# Fitting a nanobody to the strands of a cation transporter

A surface built mostly from β-strands poses a mixed chemical problem. Backbone groups along an exposed edge need hydrogen-bond partners in precise positions, while neighbouring side chains present both nonpolar patches and charges. The target here, a cation transporter from Gammaproteobacteria, offers such a surface, and the binder is a 117-residue nanobody. All structures and binding effects described are computational estimates that only experiments could confirm.

Target sequence, possibly a single domain of the transporter: MNKEPSSPCACSGGNGQQTACASEQASTETTVFHVSNMDCRNEEALVRRTLEGMPGVERLLFDLPQRLLTISHREVSADALEQALNSVGMKAQAFRD

Starting nanobody: QVQLVESGGGLVQAGDSLRLSCAASGRRSGIYRMGWFRQAPGKERERVASILLILGTPDYADSVKGRFTISRDNAKRTLYLQMNTLKPEDTAVYYCAAALFDEYSYWGQGTQVTVSS

Computed backbone of the complex, before any changes:
């Protein structure tokens, strides 16, 4: 499935030169978190509200049965995301390679 | 980006076992799931097994449950597929794949497994 859900720049299809796209200066990272107490849709909704309010969070994928959360993010660190999750009562740990 | 290289394929007889390996190089951060797929001549590529990279939770296609075991060694950056009780129907090119989100975006070049009767 080819998806373009959170393109931060309209370089393709819209306008001009790809070399002028500001997205070359910022790179998107993807981090997987294990959130051990994220059990149900209420916790998912809390997490979604918390993260979608943070600048730089682009895409979220929830796997509630496995208590996993994948976040694509730019200009916000995995540590900051972990702290935000912990601040709302989620027990989140980032996978580091 | 991550690069994937499969090895361990070959020609075996029905009932034999074979273990495939997939070496991952480059950046694996953000990889949610890895898996093994296969494609027999004239058929669509199908998922054989997948594993959540962090938790190690496996999932299998019905056709291989009880015979195949997926595992990973994150320290060695390697994914394995142990294939027991092989059947001629298992003959295919086997591909290692990695998913950043809900789509497999990274693929190896494949390794041939041929099971003769």
């Amino acid at each position: 499935m080819n998806k373009e859900p959170s393109s931060p720049c309209a370089c393709s299809g819209g306008n001009g030169q790809q070399t002028a796209c500001a997205s070359e200066q910022a790179s998107t990272e993807t981090t997987v978190f294990h959130v051990s107490n994220m059990d149900c849709r209420n916790e998912e909704a809390l997490v979604r509200r918390t993260l979608e309010g943070m600048p730089g969070v682009e895409r979220l994928l929830f796997d509630l049965p496995q208590r996993l959360l994948t976040i694509s993010h730019r200009e916000v660190s995995a540590d900051a995301l972990e702290q935000a999750l912990n601040s709302v009562g989620m027990k989140a740990q980032a996978f580091r390679d | 980006q991550v690069q994937l290289v499969e090895s361990g394929g070959g020609l075996v007889q029905a009932g034999d076992s074979l273990r495939l390996s997939c070496a991952a190089s480059g950046r694996r951060s953000g990889i949610y799931r890895m898996g093994w797929f296969r494609q027999a001549p004239g058929k669509e590529r199908e998922r054989v097994a997948s594993i959540l990279l962090i938790l190690g939770t496996p999932d299998y296609a019905d056709s291989v449950k009880g015979r195949f075991t997926i595992s990973r060694d994150n320290a060695k950056r390697t994914l394995y597929l142990q294939m027991n009780t092989l059947k001629p129907e298992d003959t295919a090119v086997y591909y290692c794949a990695a998913a950043l989100f809900d789509e497999y975006s990274y693929w190896g070049q494949g390794t041939q497994v041929t099971v003769s009767s």

Residues are numbered sequentially along each chain, without an antibody numbering scheme. Initially, the binder's CDR1 loop meets target Thr30, Asp63, Leu68 and Asp97, and CDR2 lies against target Val32, Gln66, Leu68 and Phe95. CDR3 covers the strands around target Leu61, and framework Arg77 pairs with target Asp97. Each variant is made from the running best and compared with it.

## 1. Position 102

Changing aspartate 102 to asparagine in CDR3 gives a poorer predicted binder. Asp102 forms a salt bridge with target Arg59, and asparagine keeps its approximate shape while removing its charge. The variant cannot be placed reliably, so its contacts are unknown, but the charge probably matters. The starting design remains the running best.

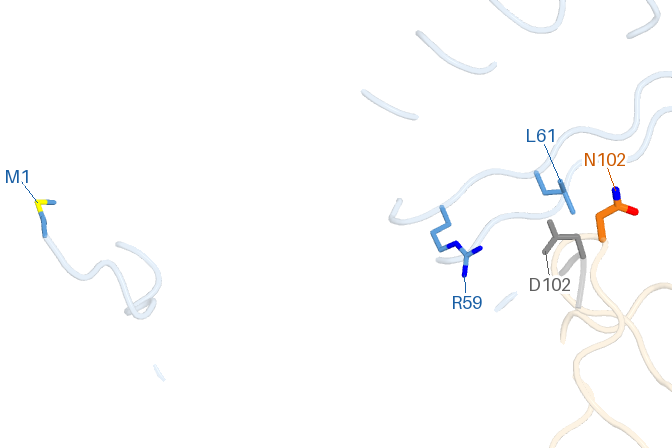
Aspartate 102 to asparagine near target Arg59 and Leu61, with the old side chain gray, the new one orange and target residues blue. In every panel, a dashed line is a polar contact in that particular model; only those that persist from model to model count as bonds in the text.

## 2. Positions 28 and 32

With two CDR1 replacements, arginine 28 to leucine and tyrosine 32 to alanine, predicted binding is much stronger. Leu28 rests against target Asp97, where arginine made a salt bridge and a backbone hydrogen bond. Ala32 only grazes target Val32 and Thr70, giving up tyrosine's hydrogen bond to target Asp63 and its packing with Asp63 and Leu68. Binder Thr57 also loses its hydrogen bond to target Gln66.

The gains lie nearby. Binder Arg27 now hydrogen-bonds to target Thr31 and the backbone of Thr30, and binder Ser29 pairs backbone to backbone with target Val32. Removing bulk may let CDR1 settle along the strand, although neither replacement can be credited alone. Both enter the running best.

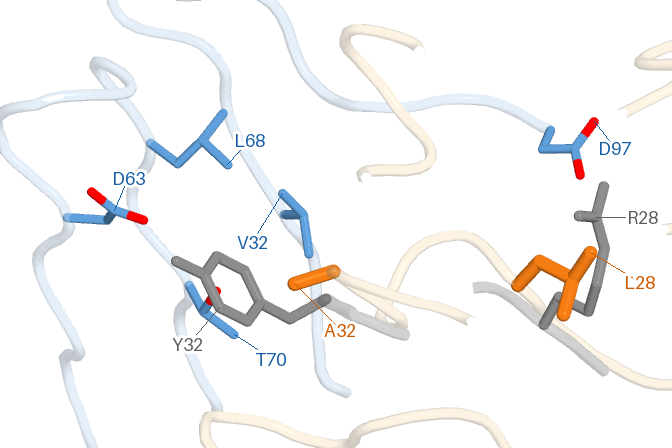
Arginine 28 to leucine and tyrosine 32 to alanine, with target Val32, Asp63, Leu68, Thr70 and Asp97.

## 3. Position 32

Alanine 32 to leucine in CDR1 underperforms badly in silico. Leucine packs against target Val32, as does binder Ile54 now, but both backbone pairings, from binder Ser29 and Gly30, disappear along with the Arg27 bond to target Thr31. The larger side chain seems to prop the loop away from the strand. Alanine stays.

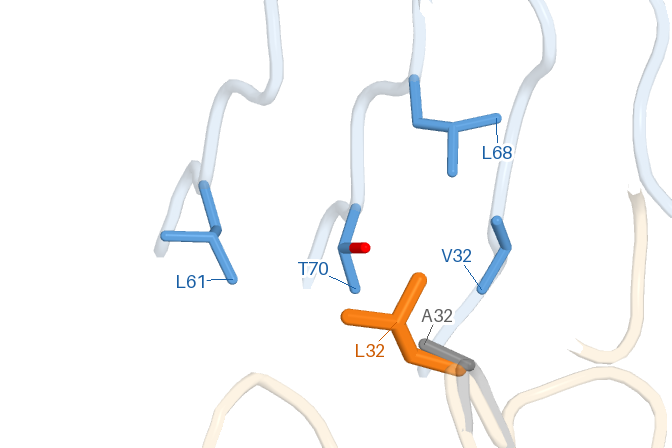
Alanine 32 to leucine near target Val32, Leu61, Leu68 and Thr70, with the old binder laid onto the new pose.

## 4. Positions 33 and 55

Combining arginine 33 to tyrosine in CDR1 with leucine 55 to glutamine in CDR2 makes a far poorer predicted binder. Arg33 forms a salt bridge with target Asp63, whereas tyrosine merely brushes Asp63 and Gln66. Gln55 hydrogen-bonds to target His34 in place of leucine's packing against His34 and Leu68, and binder Ile54 also loses Leu68. Either the missing charge pair or the reduced nonpolar cover could be responsible, and neither replacement is kept.

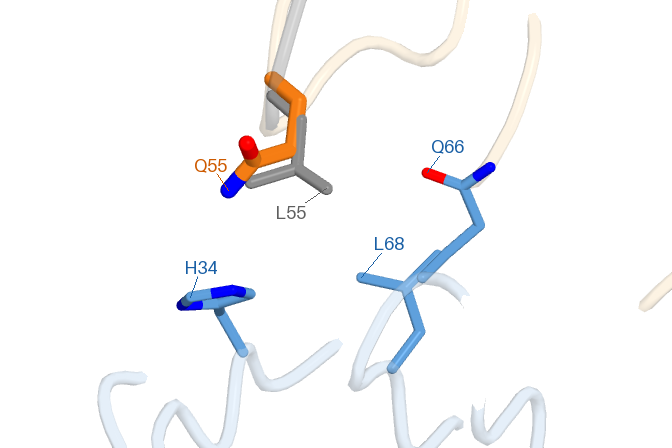
Leucine 55 to glutamine beside target His34, Gln66 and Leu68.

## 5. Position 29

Serine 29 to threonine in CDR1 leaves predicted binding about the same. Threonine preserves the backbone pairing with target Val32, adds a hydrogen bond to the backbone of target Thr30 and touches target Asp97. Meanwhile, binder Arg27 loses both hydrogen bonds and Ile54 leaves target Leu68. Gains and losses appear to cancel, and serine is retained.

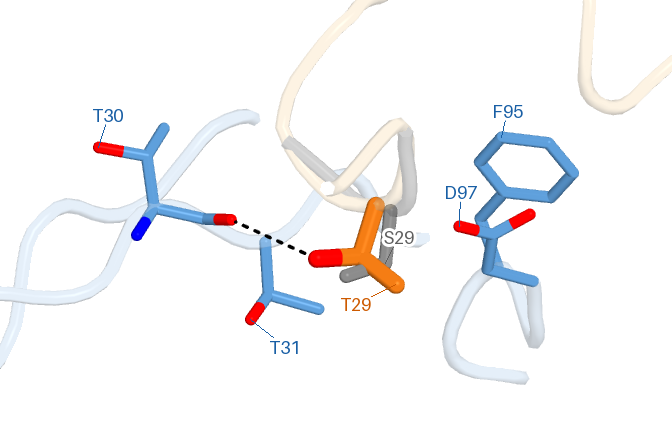
Serine 29 to threonine with target Thr30, Thr31, Phe95 and Asp97.

## 6. Position 53

Predicted binding is much weaker after changing leucine 53 to aspartate in CDR2. Leucine lies against the ring of target Phe95, and the variant has no dependable modelled arrangement. A carboxylate is costly to strip of water and would probably gain little from that nonpolar partner. The running best is unchanged.

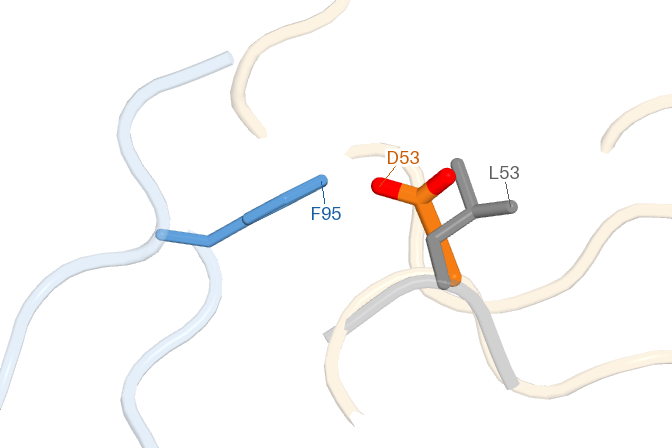
Leucine 53 to aspartate near target Phe95, with the variant laid onto the earlier design's pose.

## 7. Positions 27 and 31

The CDR1 pair arginine 27 to alanine and isoleucine 31 to valine underperforms in silico. Arg27 supplies a salt bridge to target Glu29 and hydrogen bonds to target Thr30 and Thr31; alanine offers only a faint contact with target Asp97. Valine, like isoleucine, skims target Val32 and Phe95. Losing arginine is the likelier cause, though the pair cannot prove it. Both replacements are dropped.

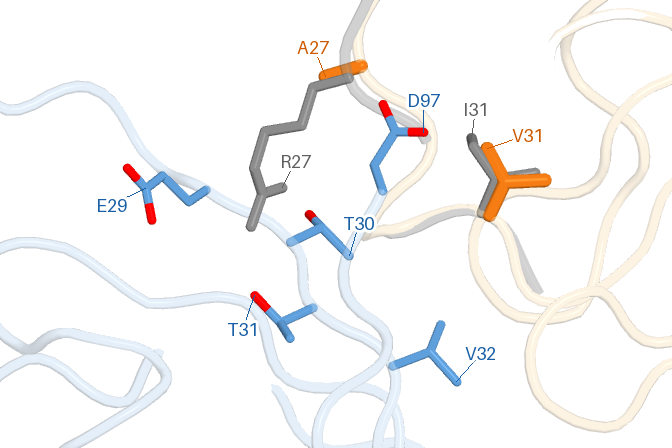
Arginine 27 to alanine and isoleucine 31 to valine, with target Glu29, Thr30, Thr31, Val32 and Asp97.

## 8. Position 30

Glycine 30 to glutamate in CDR1 yields a much poorer predicted binder. Glycine's backbone pairs with that of target Thr30. Glutamate presses against that residue without the pairing, and binder Arg27 loses its two hydrogen bonds. Having no side chain may be what allows glycine to approach so closely, and it stays.

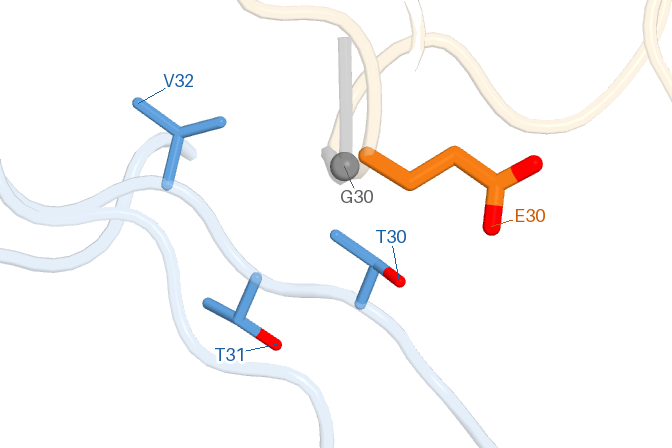
Glycine 30 to glutamate beside target Thr30, Thr31 and Val32.

## 9. Positions 55 and 101

Together, leucine 55 to threonine in CDR2 and phenylalanine 101 to histidine in CDR3 weaken predicted binding sharply. Leu55 covers target His34 and Leu68, while Phe101 spans target Thr30, Arg59, Leu61, Thr70 and Ser72. No trustworthy pose emerges for the variant. Smaller, more polar residues plausibly serve these patches less well, but their effects cannot be separated. Neither is carried forward.

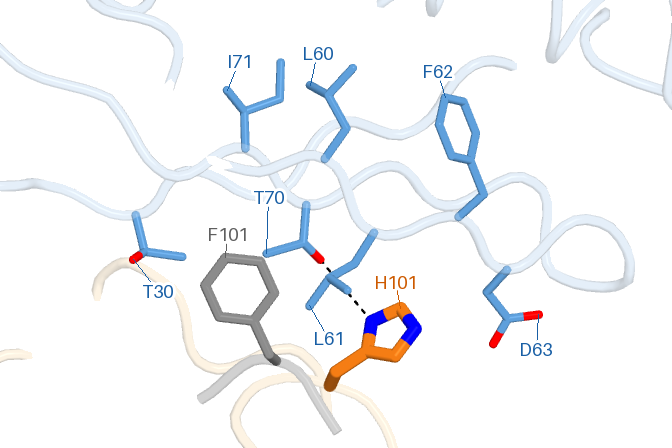
Phenylalanine 101 to histidine near target Thr30, Leu61, Asp63 and Thr70.

## 10. Position 99

Alanine 99 to glutamine in CDR3 outperforms the running best in silico. Neither residue has a persistent contact with the target, and the only interface change is that binder Asp102 stops touching target Leu61. The contacts do not explain this gain. Gln99 joins the running best.

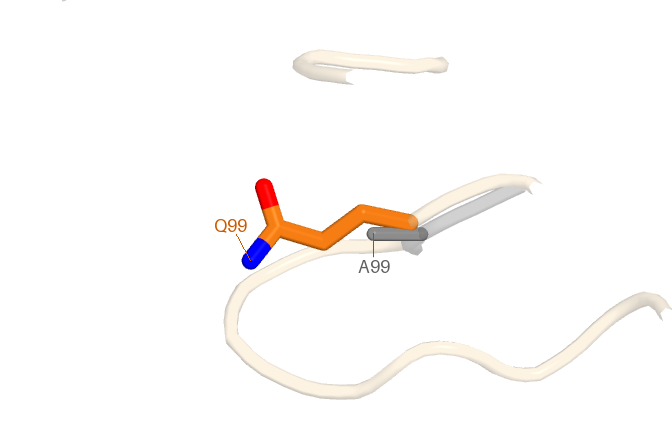
Alanine 99 to glutamine, with no target residue close enough to be drawn.

## 11. Positions 28 and 100

Changing leucine 28 to phenylalanine in CDR1 and leucine 100 to isoleucine in CDR3 produces a far poorer predicted binder. Phe28 still meets target Asp97 but lacks the backbone hydrogen bond that leucine makes there in the running best. Ile100 loses leucine's contact with target Thr30, and both Arg27 hydrogen bonds vanish. Added bulk or altered branching could disturb the fit, and both leucines remain.

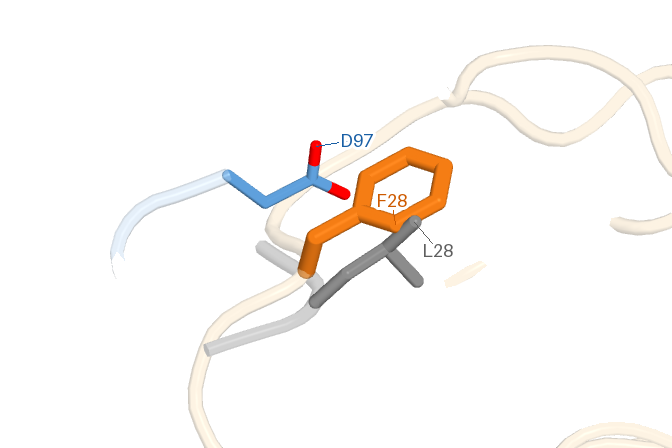
Leucine 28 to phenylalanine beside target Asp97.

## 12. Position 52

Predicted binding is stronger with leucine 52 to isoleucine in CDR2. Leucine contacts target Gln66, while isoleucine reaches both Gln66 and Leu68. Moving the branch closer to the backbone apparently extends nonpolar contact without adding volume. This variant becomes the running best.

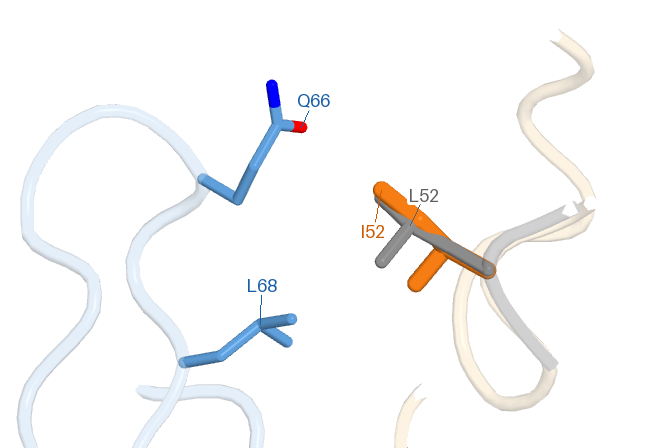
Leucine 52 to isoleucine with target Gln66 and Leu68.

## 13. Position 53

Leucine 53 to tyrosine in CDR2 is a poorer predicted binder. Both side chains lie against target Phe95. Binder Ser29 gains a hydrogen bond to the backbone of target Thr30, but binder Ile54 loses target His34, suggesting that the ring shifts its neighbours. Leucine is kept.

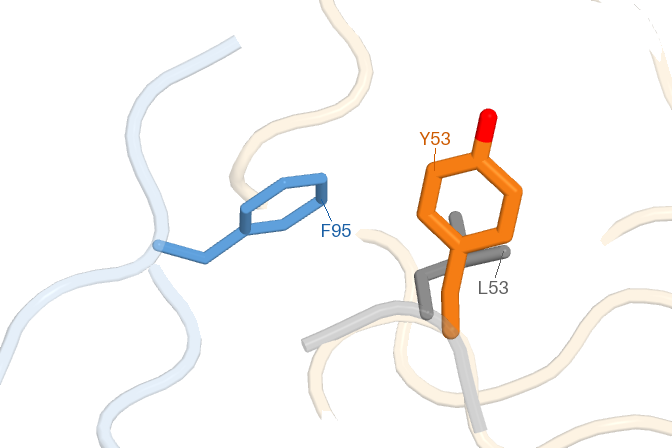
Leucine 53 to tyrosine beside target Phe95.

## 14. Position 29

Serine 29 to arginine in CDR1 performs on a par with the running best in silico. The pairing with target Val32 survives and a backbone hydrogen bond to target Asp97 appears, while Arg27 loses its hydrogen bonds. As with threonine, the position seems tolerant because its main contribution comes from the backbone. Serine stays.

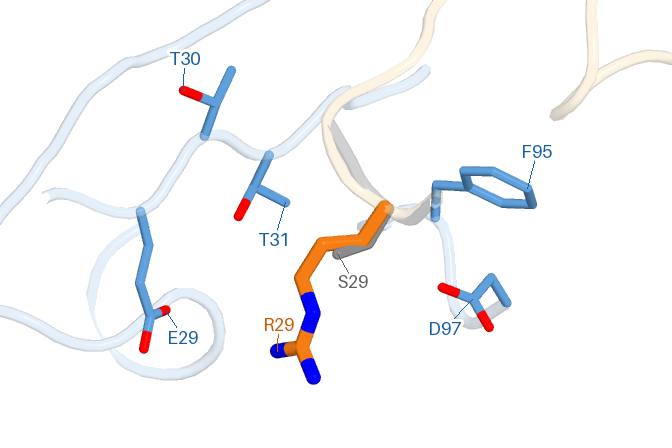
Serine 29 to arginine with target Glu29, Thr30, Thr31, Phe95 and Asp97.

## 15. Position 30

With glycine 30 to leucine in CDR1, predicted binding is weaker. As with glutamate, packing against target Thr30 replaces the backbone pairing, and the Arg27 hydrogen bonds are lost. An uncharged side chain causes the same disruption, so crowding is probably involved, although the penalty is smaller. The replacement is discarded.

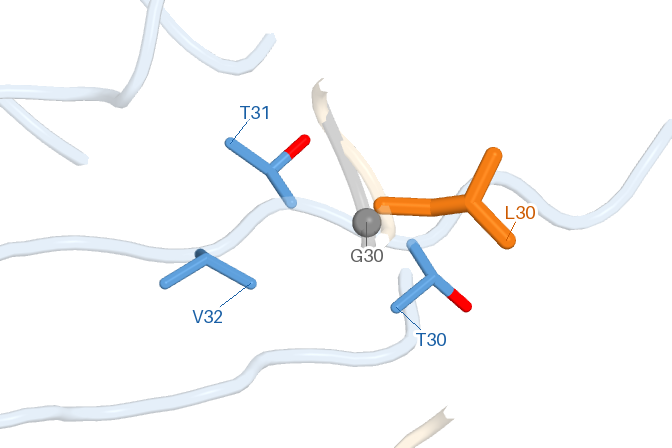
Glycine 30 to leucine beside target Thr30, Thr31 and Val32.

## 16. Positions 30 and 33

Glycine 30 to lysine with arginine 33 to threonine, both in CDR1, underperforms in silico. Lysine also trades the backbone pairing for packing against target Thr30. Thr33 has no steady partner, so the salt bridge with target Asp63 is gone. Either loss could account for the result, and the running best stands.

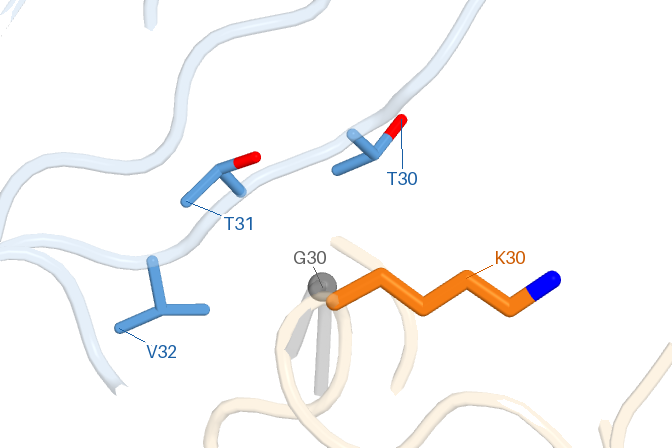
Glycine 30 to lysine beside target Thr30, Thr31 and Val32.

## 17. Position 53

Leucine 53 to phenylalanine in CDR2 makes predicted binding much weaker. Contact with target Phe95 persists, and binder Ser29 again bonds to the backbone of target Thr30. However, Arg27 loses its hydrogen bonds and Leu28 leaves target Asp97. Both aromatic replacements seem to unsettle nearby contacts, though these do not clearly explain why phenylalanine costs more than tyrosine. Leucine remains.

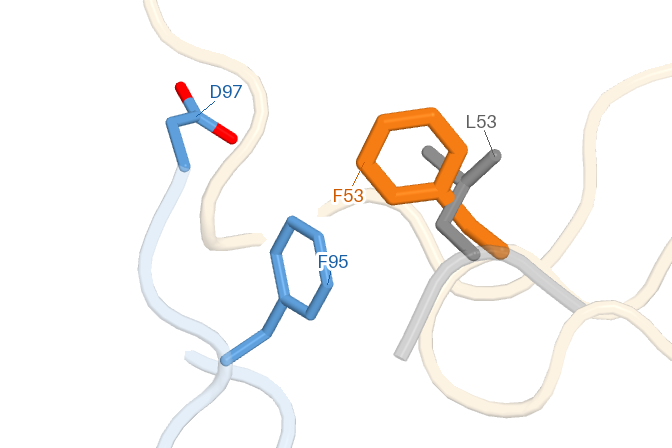
Leucine 53 to phenylalanine with target Phe95 and Asp97.

## 18. Positions 55 and 101

The variant carrying leucine 55 to alanine in CDR2 and phenylalanine 101 to isoleucine in CDR3 is a far poorer predicted binder. Alanine no longer reaches target His34 or Leu68. Isoleucine keeps target Arg59 and Leu61 but loses Thr30, Thr70 and Ser72. Both residues are still nonpolar, so size and shape probably matter at one or both positions. Neither is adopted.

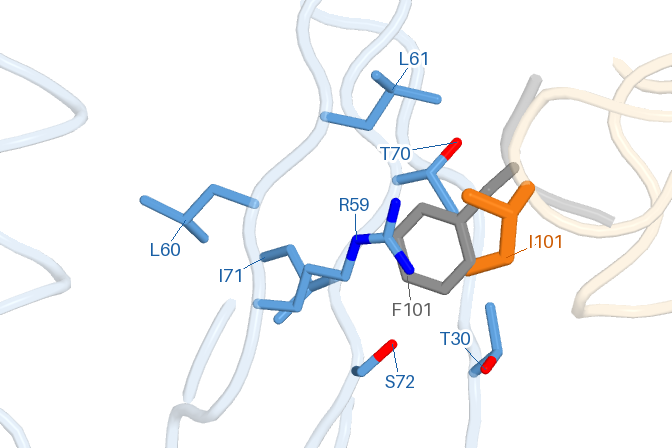
Phenylalanine 101 to isoleucine with target Thr30, Arg59, Leu61, Thr70 and Ser72.

## What this target wants from a binder

The overall best is variant 12, carrying Leu28, Ala32, Ile52 and Gln99. Its predicted binding is much stronger than that of the starting design, and its interface is modelled with confidence.

Final nanobody: QVQLVESGGGLVQAGDSLRLSCAASGRLSGIARMGWFRQAPGKERERVASIILILGTPDYADSVKGRFTISRDNAKRTLYLQMNTLKPEDTAVYYCAAQLFDEYSYWGQGTQVTVSS

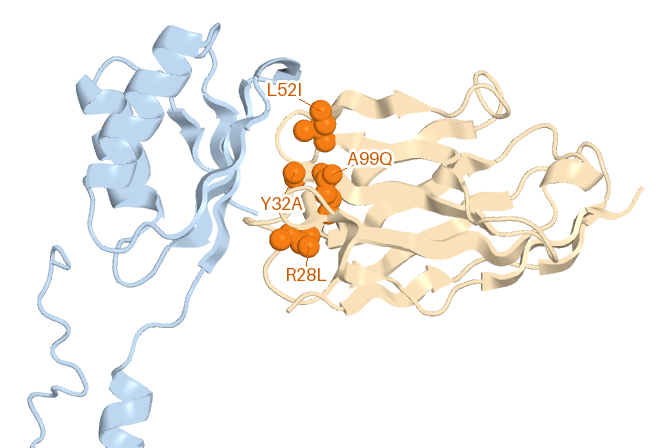
The final complex, with the target pale blue, the binder pale orange and side chains that differ from the start as orange spheres.

The predictions favor a CDR1 that lies close along the target strand, with binder Ser29 and Gly30 pairing through their backbones with target Val32 and Thr30. This fit goes with glycine at 30, a small residue at 32 and leucine at 28, while position 29 tolerates threonine or arginine.

For packing, the models favor aliphatic residues in CDR2: Ile52 against target Gln66 and Leu68, Leu53 against Phe95, Ile54 against His34 and Phe95, and Leu55 against His34 and Leu68. In CDR3, Leu100 meets target Thr30 and the broad ring of Phe101 covers the patch around target Leu61. Gln99 is favored without an evident contact.

Complementary charges complete the predicted interface: binder Arg27 with target Glu29, Arg33 with Asp63, Arg77 with Asp97, and Asp102 with Arg59. The predictions argue against bulk at binder positions 30 and 32, an acid or aromatic ring at 53, and neutralizing 102. Smaller or more polar residues at 55 and 101, and removal of Arg27 or Arg33, also look unfavorable, although that evidence comes only from paired replacements.